# Fitting an antibody Fv to a YCII-related domain

This site posed a mixed chemical problem: aromatic and aliphatic groups lay among acids, bases and exposed backbone, so a binder had to cover greasy surface without burying polar groups unpaired. The target was a YCII-related domain-containing protein from Flavobacteriaceae.

Target sequence: MRKLILLLLFPFLISAQDNAENKSQFVALYTVGNLWDKDKEPQNQPYFKEHSAFLSKLRKEETITLGARFSDTGMIVLKATDLQSAKALLHQDVAIQNGLFTVEVHPFLPFYRGCLE

Starting Fv: VH: QVQLVESGGGVVRPGRSLRLSCAASGFTFSDRGMNWVRQAPGKGLEWVAYIRADGKIKYYRDSVKGRFTISRDDSKNTLYLQMNSLRTEDTAVYYCARQLGEYYPPFFLPNGLDVWGLGTTVTVSS VL: DIVMTQSPLSLSVTPGEPASISCRSSQSLVGYLDLNFLDWYLQKPGHSPQLLIYLASRRASGVPDRFSGSGSGTEYTLKISRVEAEDVGVYYCMQSVTYPFTFGQGTKLEIK

All structures and binding effects here were computed, not measured. Residues are numbered sequentially along each chain, not by an antibody scheme. Each step was built on and compared with the reference, meaning the best design so far.

## 1. Light-chain Asp34 to Thr

Asp34, in CDR-L1, lay against target Lys60 and formed a salt bridge with it. With threonine there, predicted affinity fell sharply, and the starting design remained the reference. The complex could not be modelled reliably, but a neutral side chain cannot supply that charge pair, which was the likely cost.

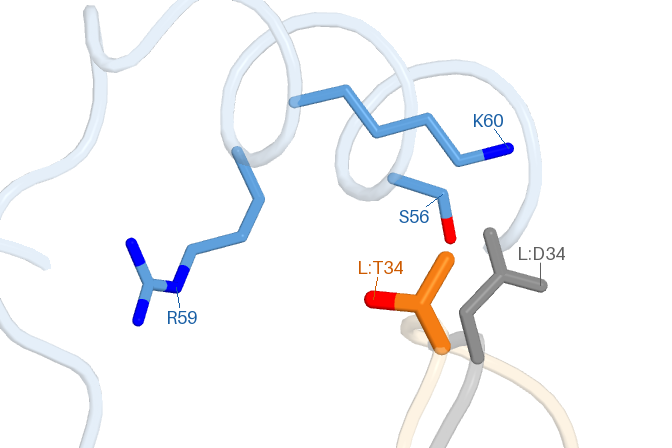
Light-chain Asp34 to Thr near target Ser56, Arg59 and Lys60, with the old side chain gray, the new one orange and target residues blue. The close-ups each come from a single predicted structure, whose polar contacts are dashed; a bond that most other predictions lack is treated as absent in the text.

## 2. Heavy-chain Tyr104 to Glu and Pro106 to Gln

In CDR-H3, Tyr104 made a backbone hydrogen bond to target Arg69 and contacted Ser71 and Asp72, while Pro106 rested on target Tyr30, Thr31 and Phe101. The pair caused a large fall in predicted affinity and was dropped. No dependable binding geometry emerged. Glutamate may have been repelled by target Asp72, or glutamine may have suited the aromatic patch poorly.

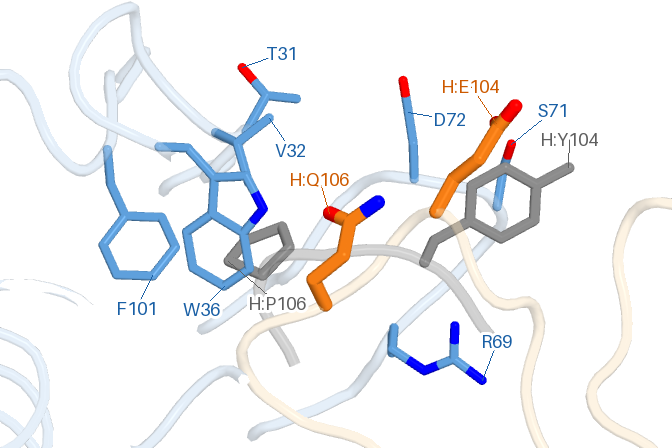
Heavy-chain Tyr104 to Glu and Pro106 to Gln, with target Thr31, Arg69, Ser71, Asp72 and Phe101.

## 3. Heavy-chain Leu109 to Pro

Leu109 of CDR-H3 only grazed target Arg69. Predicted affinity was essentially unchanged, so the reference stood. Proline made the same marginal contact, suggesting that the leucine side chain had contributed little.

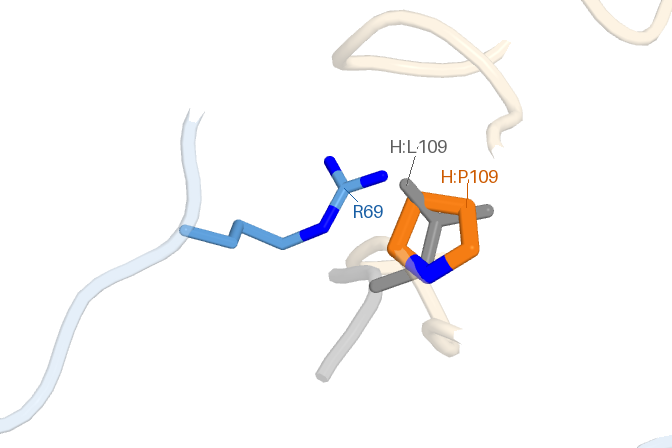
Heavy-chain Leu109 to Pro beside target Arg69.

## 4. Heavy-chain Tyr104 to Leu, light-chain Leu33 to Thr and Arg59 to Lys

Heavy-chain Tyr104 lay along target Arg69, Ser71 and Asp72. Light-chain Leu33 contacted target Ser52 and Leu55, with a backbone hydrogen bond to the serine, and Arg59 of CDR-L2 brushed target Glu117. Predicted affinity fell steeply, and none of the mutations was kept. Without a trustworthy structure the cause stayed open, though small, polar threonine would plausibly cover target Leu55 less well.

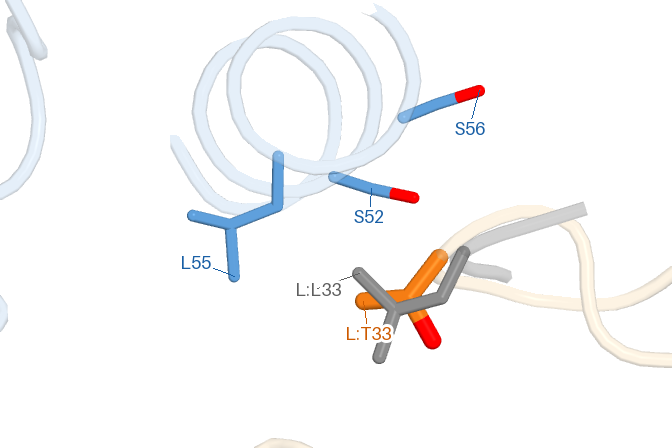
Light-chain Leu33 to Thr, with target Ser52, Leu55 and Ser56.

## 5. Heavy-chain Lys56 to Tyr, Tyr103 to Trp and Phe107 to Gln

Lys56 of CDR-H2 formed a salt bridge with target Asp39. In CDR-H3, Tyr103 skimmed target Pro42 and Arg69, and Phe107 pressed against target Arg69 and Gly74. This variant fell far below the reference in predicted affinity and was discarded. Its placement on the target was uncertain. Losing a charge pair, losing a phenyl ring or accommodating a bulky indole could each have hurt.

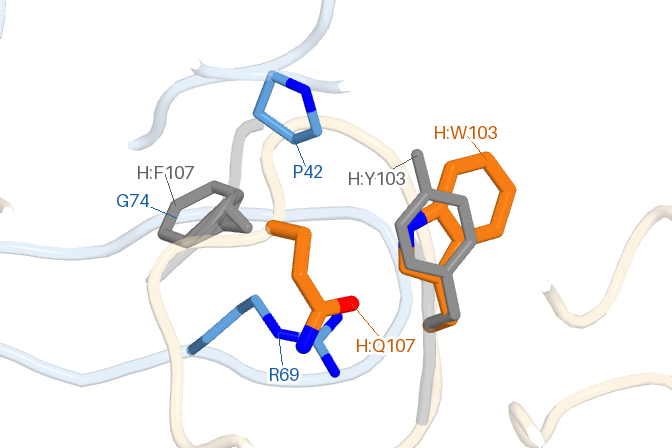
Heavy-chain Phe107 to Gln and Tyr103 to Trp, with target Pro42, Arg69 and Gly74.

## 6. Heavy-chain Arg52 to Leu and Tyr104 to Arg

Arg52 of CDR-H2 hydrogen-bonded to the backbone of target Lys38 and Lys40 and paired with Glu41. Heavy-chain Tyr104 met target Arg69, Ser71 and Asp72. Predicted affinity fell, leaving the reference in place.

Leu52 made no lasting contact, while Arg104 kept the backbone bond and target Ser71 but not Asp72. Heavy-chain Glu102 also lost its backbone bond to target Arg69, and heavy-chain Phe107 its packing there. Leucine's inability to donate side-chain hydrogen bonds probably mattered, but so might the disturbance in CDR-H3.

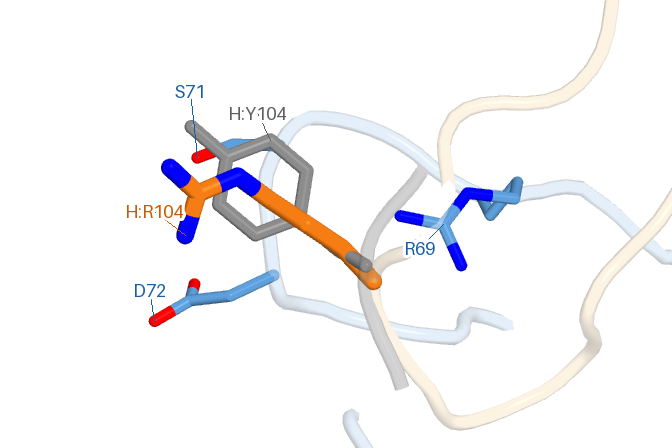
Heavy-chain Tyr104 to Arg, with target Arg69, Ser71 and Asp72.

## 7. Light-chain Tyr32 to Asp and Asp34 to Ser

In CDR-L1, Tyr32 leaned on target Phe48 and Asp34 paired with target Lys60. A steep fall in predicted affinity followed, and both mutations were set aside. No reliable complex was obtained. Removing the acid at position 34 echoed step 1, and putting a carboxylate beside a phenyl ring may have added a desolvation penalty.

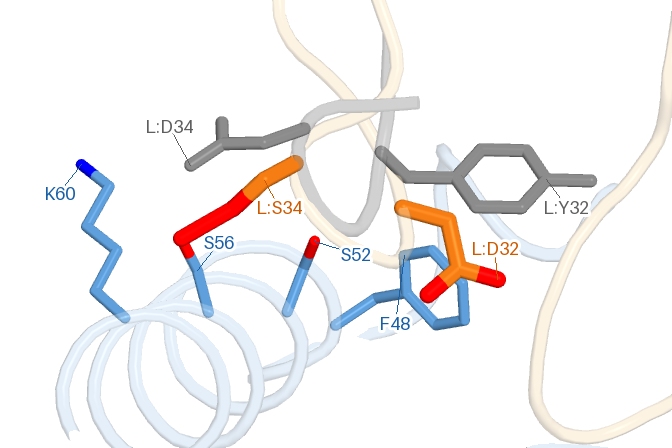
Light-chain Tyr32 to Asp and Asp34 to Ser, with target Phe48, Ser52, Ser56 and Lys60.

## 8. Heavy-chain Arg52 to Tyr and Tyr104 to Trp, light-chain Tyr32 to Asn

Heavy-chain Arg52 held target Lys38, Lys40 and Glu41, heavy-chain Tyr104 met target Arg69, Ser71 and Asp72, and light-chain Tyr32 covered target Phe48. Predicted affinity fell heavily, so the reference was retained. The binding mode was unresolved, and with polar bonds, steric fit and aromatic contact all potentially affected, no single mutation could be blamed.

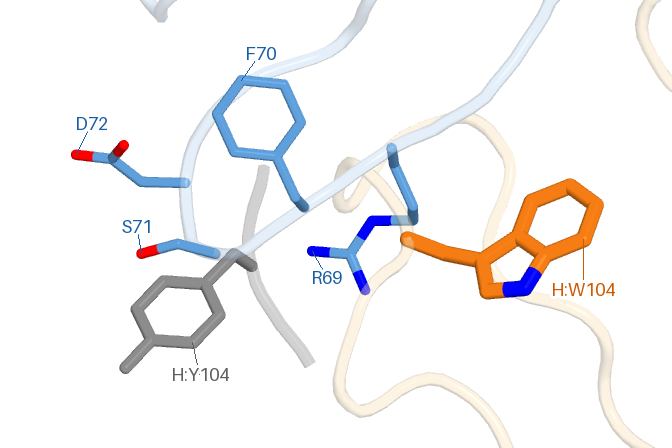
Heavy-chain Tyr104 to Trp, overlaid on the earlier design's pose, with target Arg69, Phe70, Ser71 and Asp72.

## 9. Heavy-chain Tyr104 to Pro and Leu109 to Pro

Tyr104 had its backbone bond to target Arg69 and contacts with Ser71 and Asp72, whereas Leu109 scarcely reached target Arg69. Predicted affinity rose, and the double mutant became the reference.

Pro104 touched target Arg69 and Asp72 only lightly, but Pro109 now settled against that arginine. Heavy-chain Phe107 gained target Ile76, while heavy-chain Pro105 lost target Val32. Since Pro109 alone had been neutral in step 3, the gain evidently needed Pro104, by itself or in combination. Proline restricts the backbone, so a better loop shape was a plausible reason.

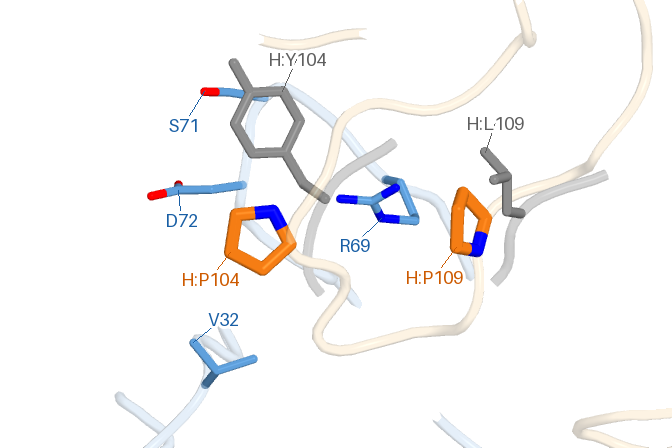
Heavy-chain Tyr104 to Pro and Leu109 to Pro, with target Val32, Arg69, Ser71 and Asp72.

## 10. Light-chain Arg59 to Asn

This CDR-L2 arginine made only glancing contact with target Glu117. The mutation left predicted affinity about level and was not carried forward. Asparagine was similarly peripheral, and light-chain Asp34 picked up contact with target Ser56. The positive charge seemed dispensable in this background.

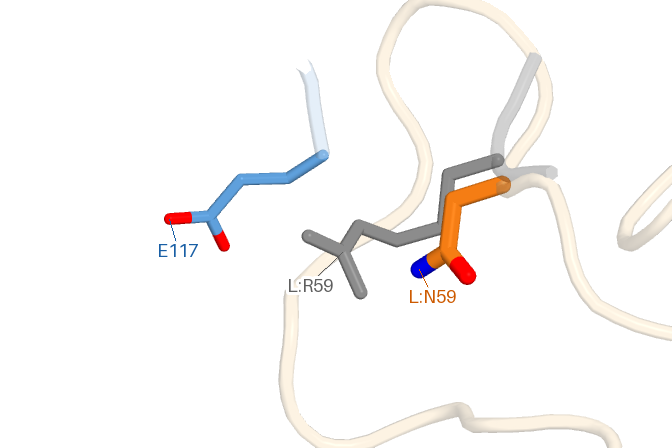
Light-chain Arg59 to Asn near target Glu117.

## 11. Heavy-chain Pro105 to Ala

Pro105, now between two other CDR-H3 prolines, rested against target Trp36. Alanine brought a rise in predicted affinity and joined the reference.

Ala105 contacted target Asp72 instead, and heavy-chain Tyr59 gained a hydrogen bond to target Glu41. Hydrogen bonds were lost from heavy-chain Glu102 to the backbone of target Ser71, and from the heavy-chain Phe107 backbone to target Arg69. These mixed changes did not explain the gain; perhaps alanine relaxed an overly stiff run of prolines.

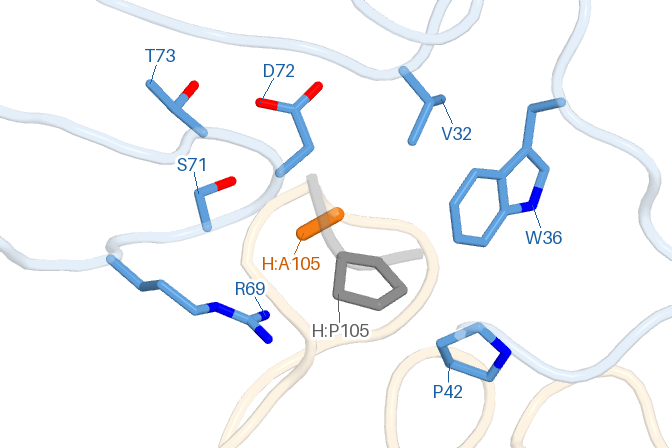
Heavy-chain Pro105 to Ala, with target residues including Val32, Trp36, Arg69 and Asp72.

## 12. Heavy-chain Tyr59 to His and Gly112 to Ser, light-chain Phe37 to Tyr

Tyr59 of CDR-H2 lay against target Glu41 and hydrogen-bonded to it. Neither Gly112 in CDR-H3 nor Phe37 in CDR-L1 consistently touched the target. Together the mutations raised predicted affinity, and all three entered the reference.

His59 preserved both interactions, while Ser112 and Tyr37 stayed out of regular contact. Heavy-chain Phe107 regained its backbone bond to target Arg69, and light-chain Leu33 lost its packing against target Ser52. The new hydroxyls may have supported the loops indirectly, but the individual contributions could not be separated.

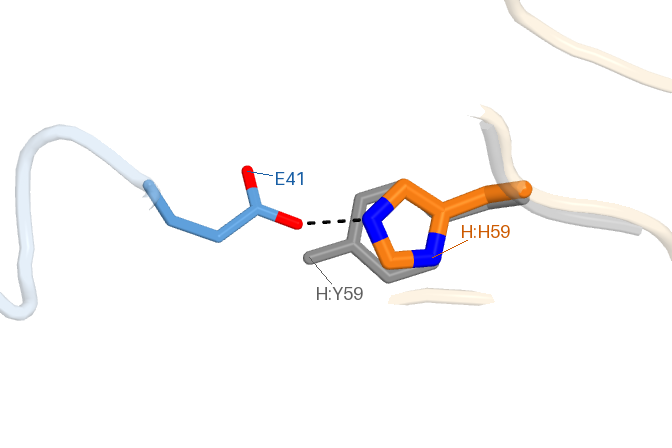
Heavy-chain Tyr59 to His beside target Glu41.

## 13. Heavy-chain Asp54 to Gln and Glu102 to Trp, light-chain Asp34 to His

Asp54 of CDR-H2 brushed target Lys38. Glu102 of CDR-H3 made a backbone bond to target Arg69 and contacted Ser71, while light-chain Asp34 touched target Ser56 and paired with Lys60. Predicted affinity fell by a wide margin, and the reference held.

Gln54 lost contact, Trp102 lay on target Phe70 and Ser71 without the backbone bond, and His34 traded the salt bridge for a backbone bond to target Ser56. Heavy-chain Tyr103 lost its hydrogen bond to target Trp36. New contacts elsewhere, with target Lys40, Ser56 and Leu116, apparently could not offset the missing polar interactions.

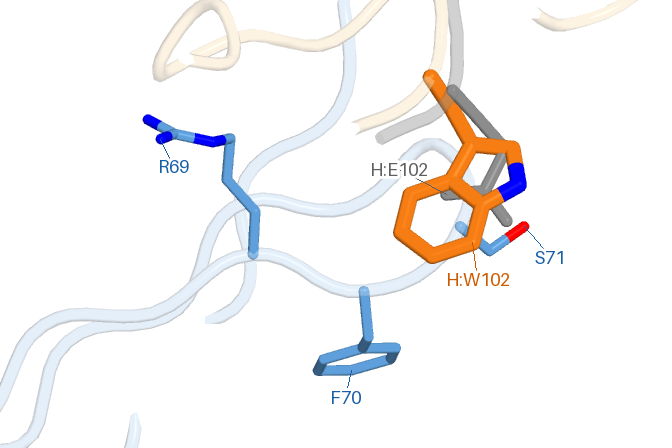
Heavy-chain Glu102 to Trp, with target Arg69, Phe70 and Ser71.

## 14. Light-chain Ser57 to Arg

Ser57 of CDR-L2 had no persistent partner on the target. Predicted affinity hardly moved, and serine was retained. Arginine found no partner either, which probably explained the indifference.

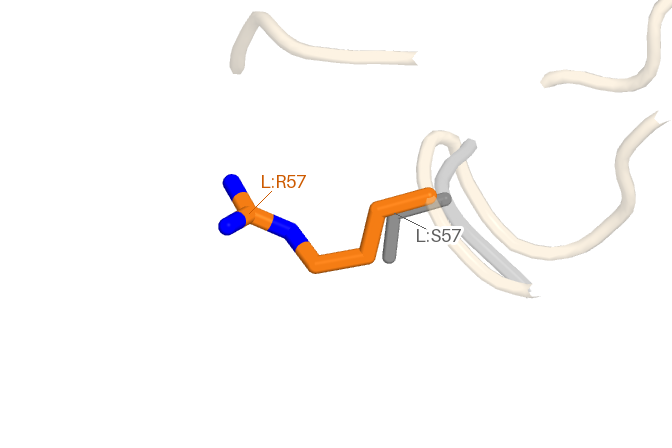
Light-chain Ser57 to Arg, with no target residue near enough to show.

## What the predictions favored

The best design came from step 12: VH: QVQLVESGGGVVRPGRSLRLSCAASGFTFSDRGMNWVRQAPGKGLEWVAYIRADGKIKHYRDSVKGRFTISRDDSKNTLYLQMNSLRTEDTAVYYCARQLGEYPAPFFPPNSLDVWGLGTTVTVSS VL: DIVMTQSPLSLSVTPGEPASISCRSSQSLVGYLDLNYLDWYLQKPGHSPQLLIYLASRRASGVPDRFSGSGSGTEYTLKISRVEAEDVGVYYCMQSVTYPFTFGQGTKLEIK

It carried heavy-chain Tyr59 to His, Tyr104 to Pro, Pro105 to Ala, Leu109 to Pro and Gly112 to Ser, plus light-chain Phe37 to Tyr. Its predicted affinity was far above the start's, and its interface was modelled with confidence.

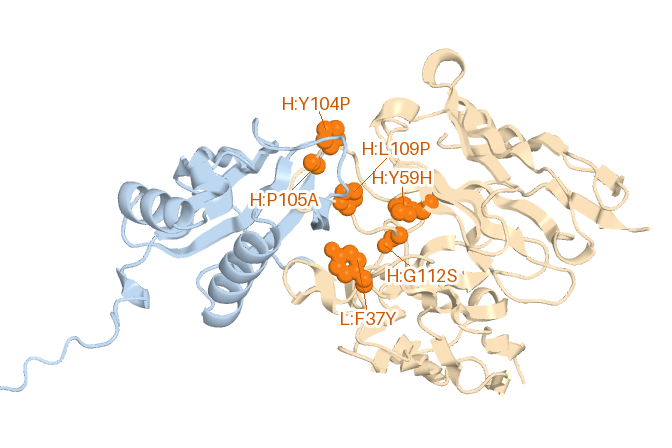
The final complex, with the target pale blue, the binder pale orange and side chains that differ from the start as orange spheres.

The predictions favored a hydrophobic CDR-H3 centre. Heavy-chain Pro106 and Phe107 covered target strand residues, including Tyr30, Phe101 and Ile76, and made backbone bonds to target Arg69, as did heavy-chain Glu102. Heavy-chain Phe108 met target Pro42 and Phe48. Compact neighbours suited this loop: proline at 104 and 109, and alanine at 105.

Around that centre, the preferred light chain offered aromatic Tyr32 to target Phe48 and His51, aliphatic Leu33 to target Leu55, and acidic Asp34 to target Lys60. Heavy-chain Arg52 and His59 supplied hydrogen bonds to the target loop from Lys38 to Glu41.

The predictions argued most directly against removing the acid at light-chain 34. Putting polar residues at the hydrophobic contacts or replacing heavy-chain Arg52 also fared badly, though only combinations were tested. Changing the charge at light-chain 57 or 59 offered no predicted benefit.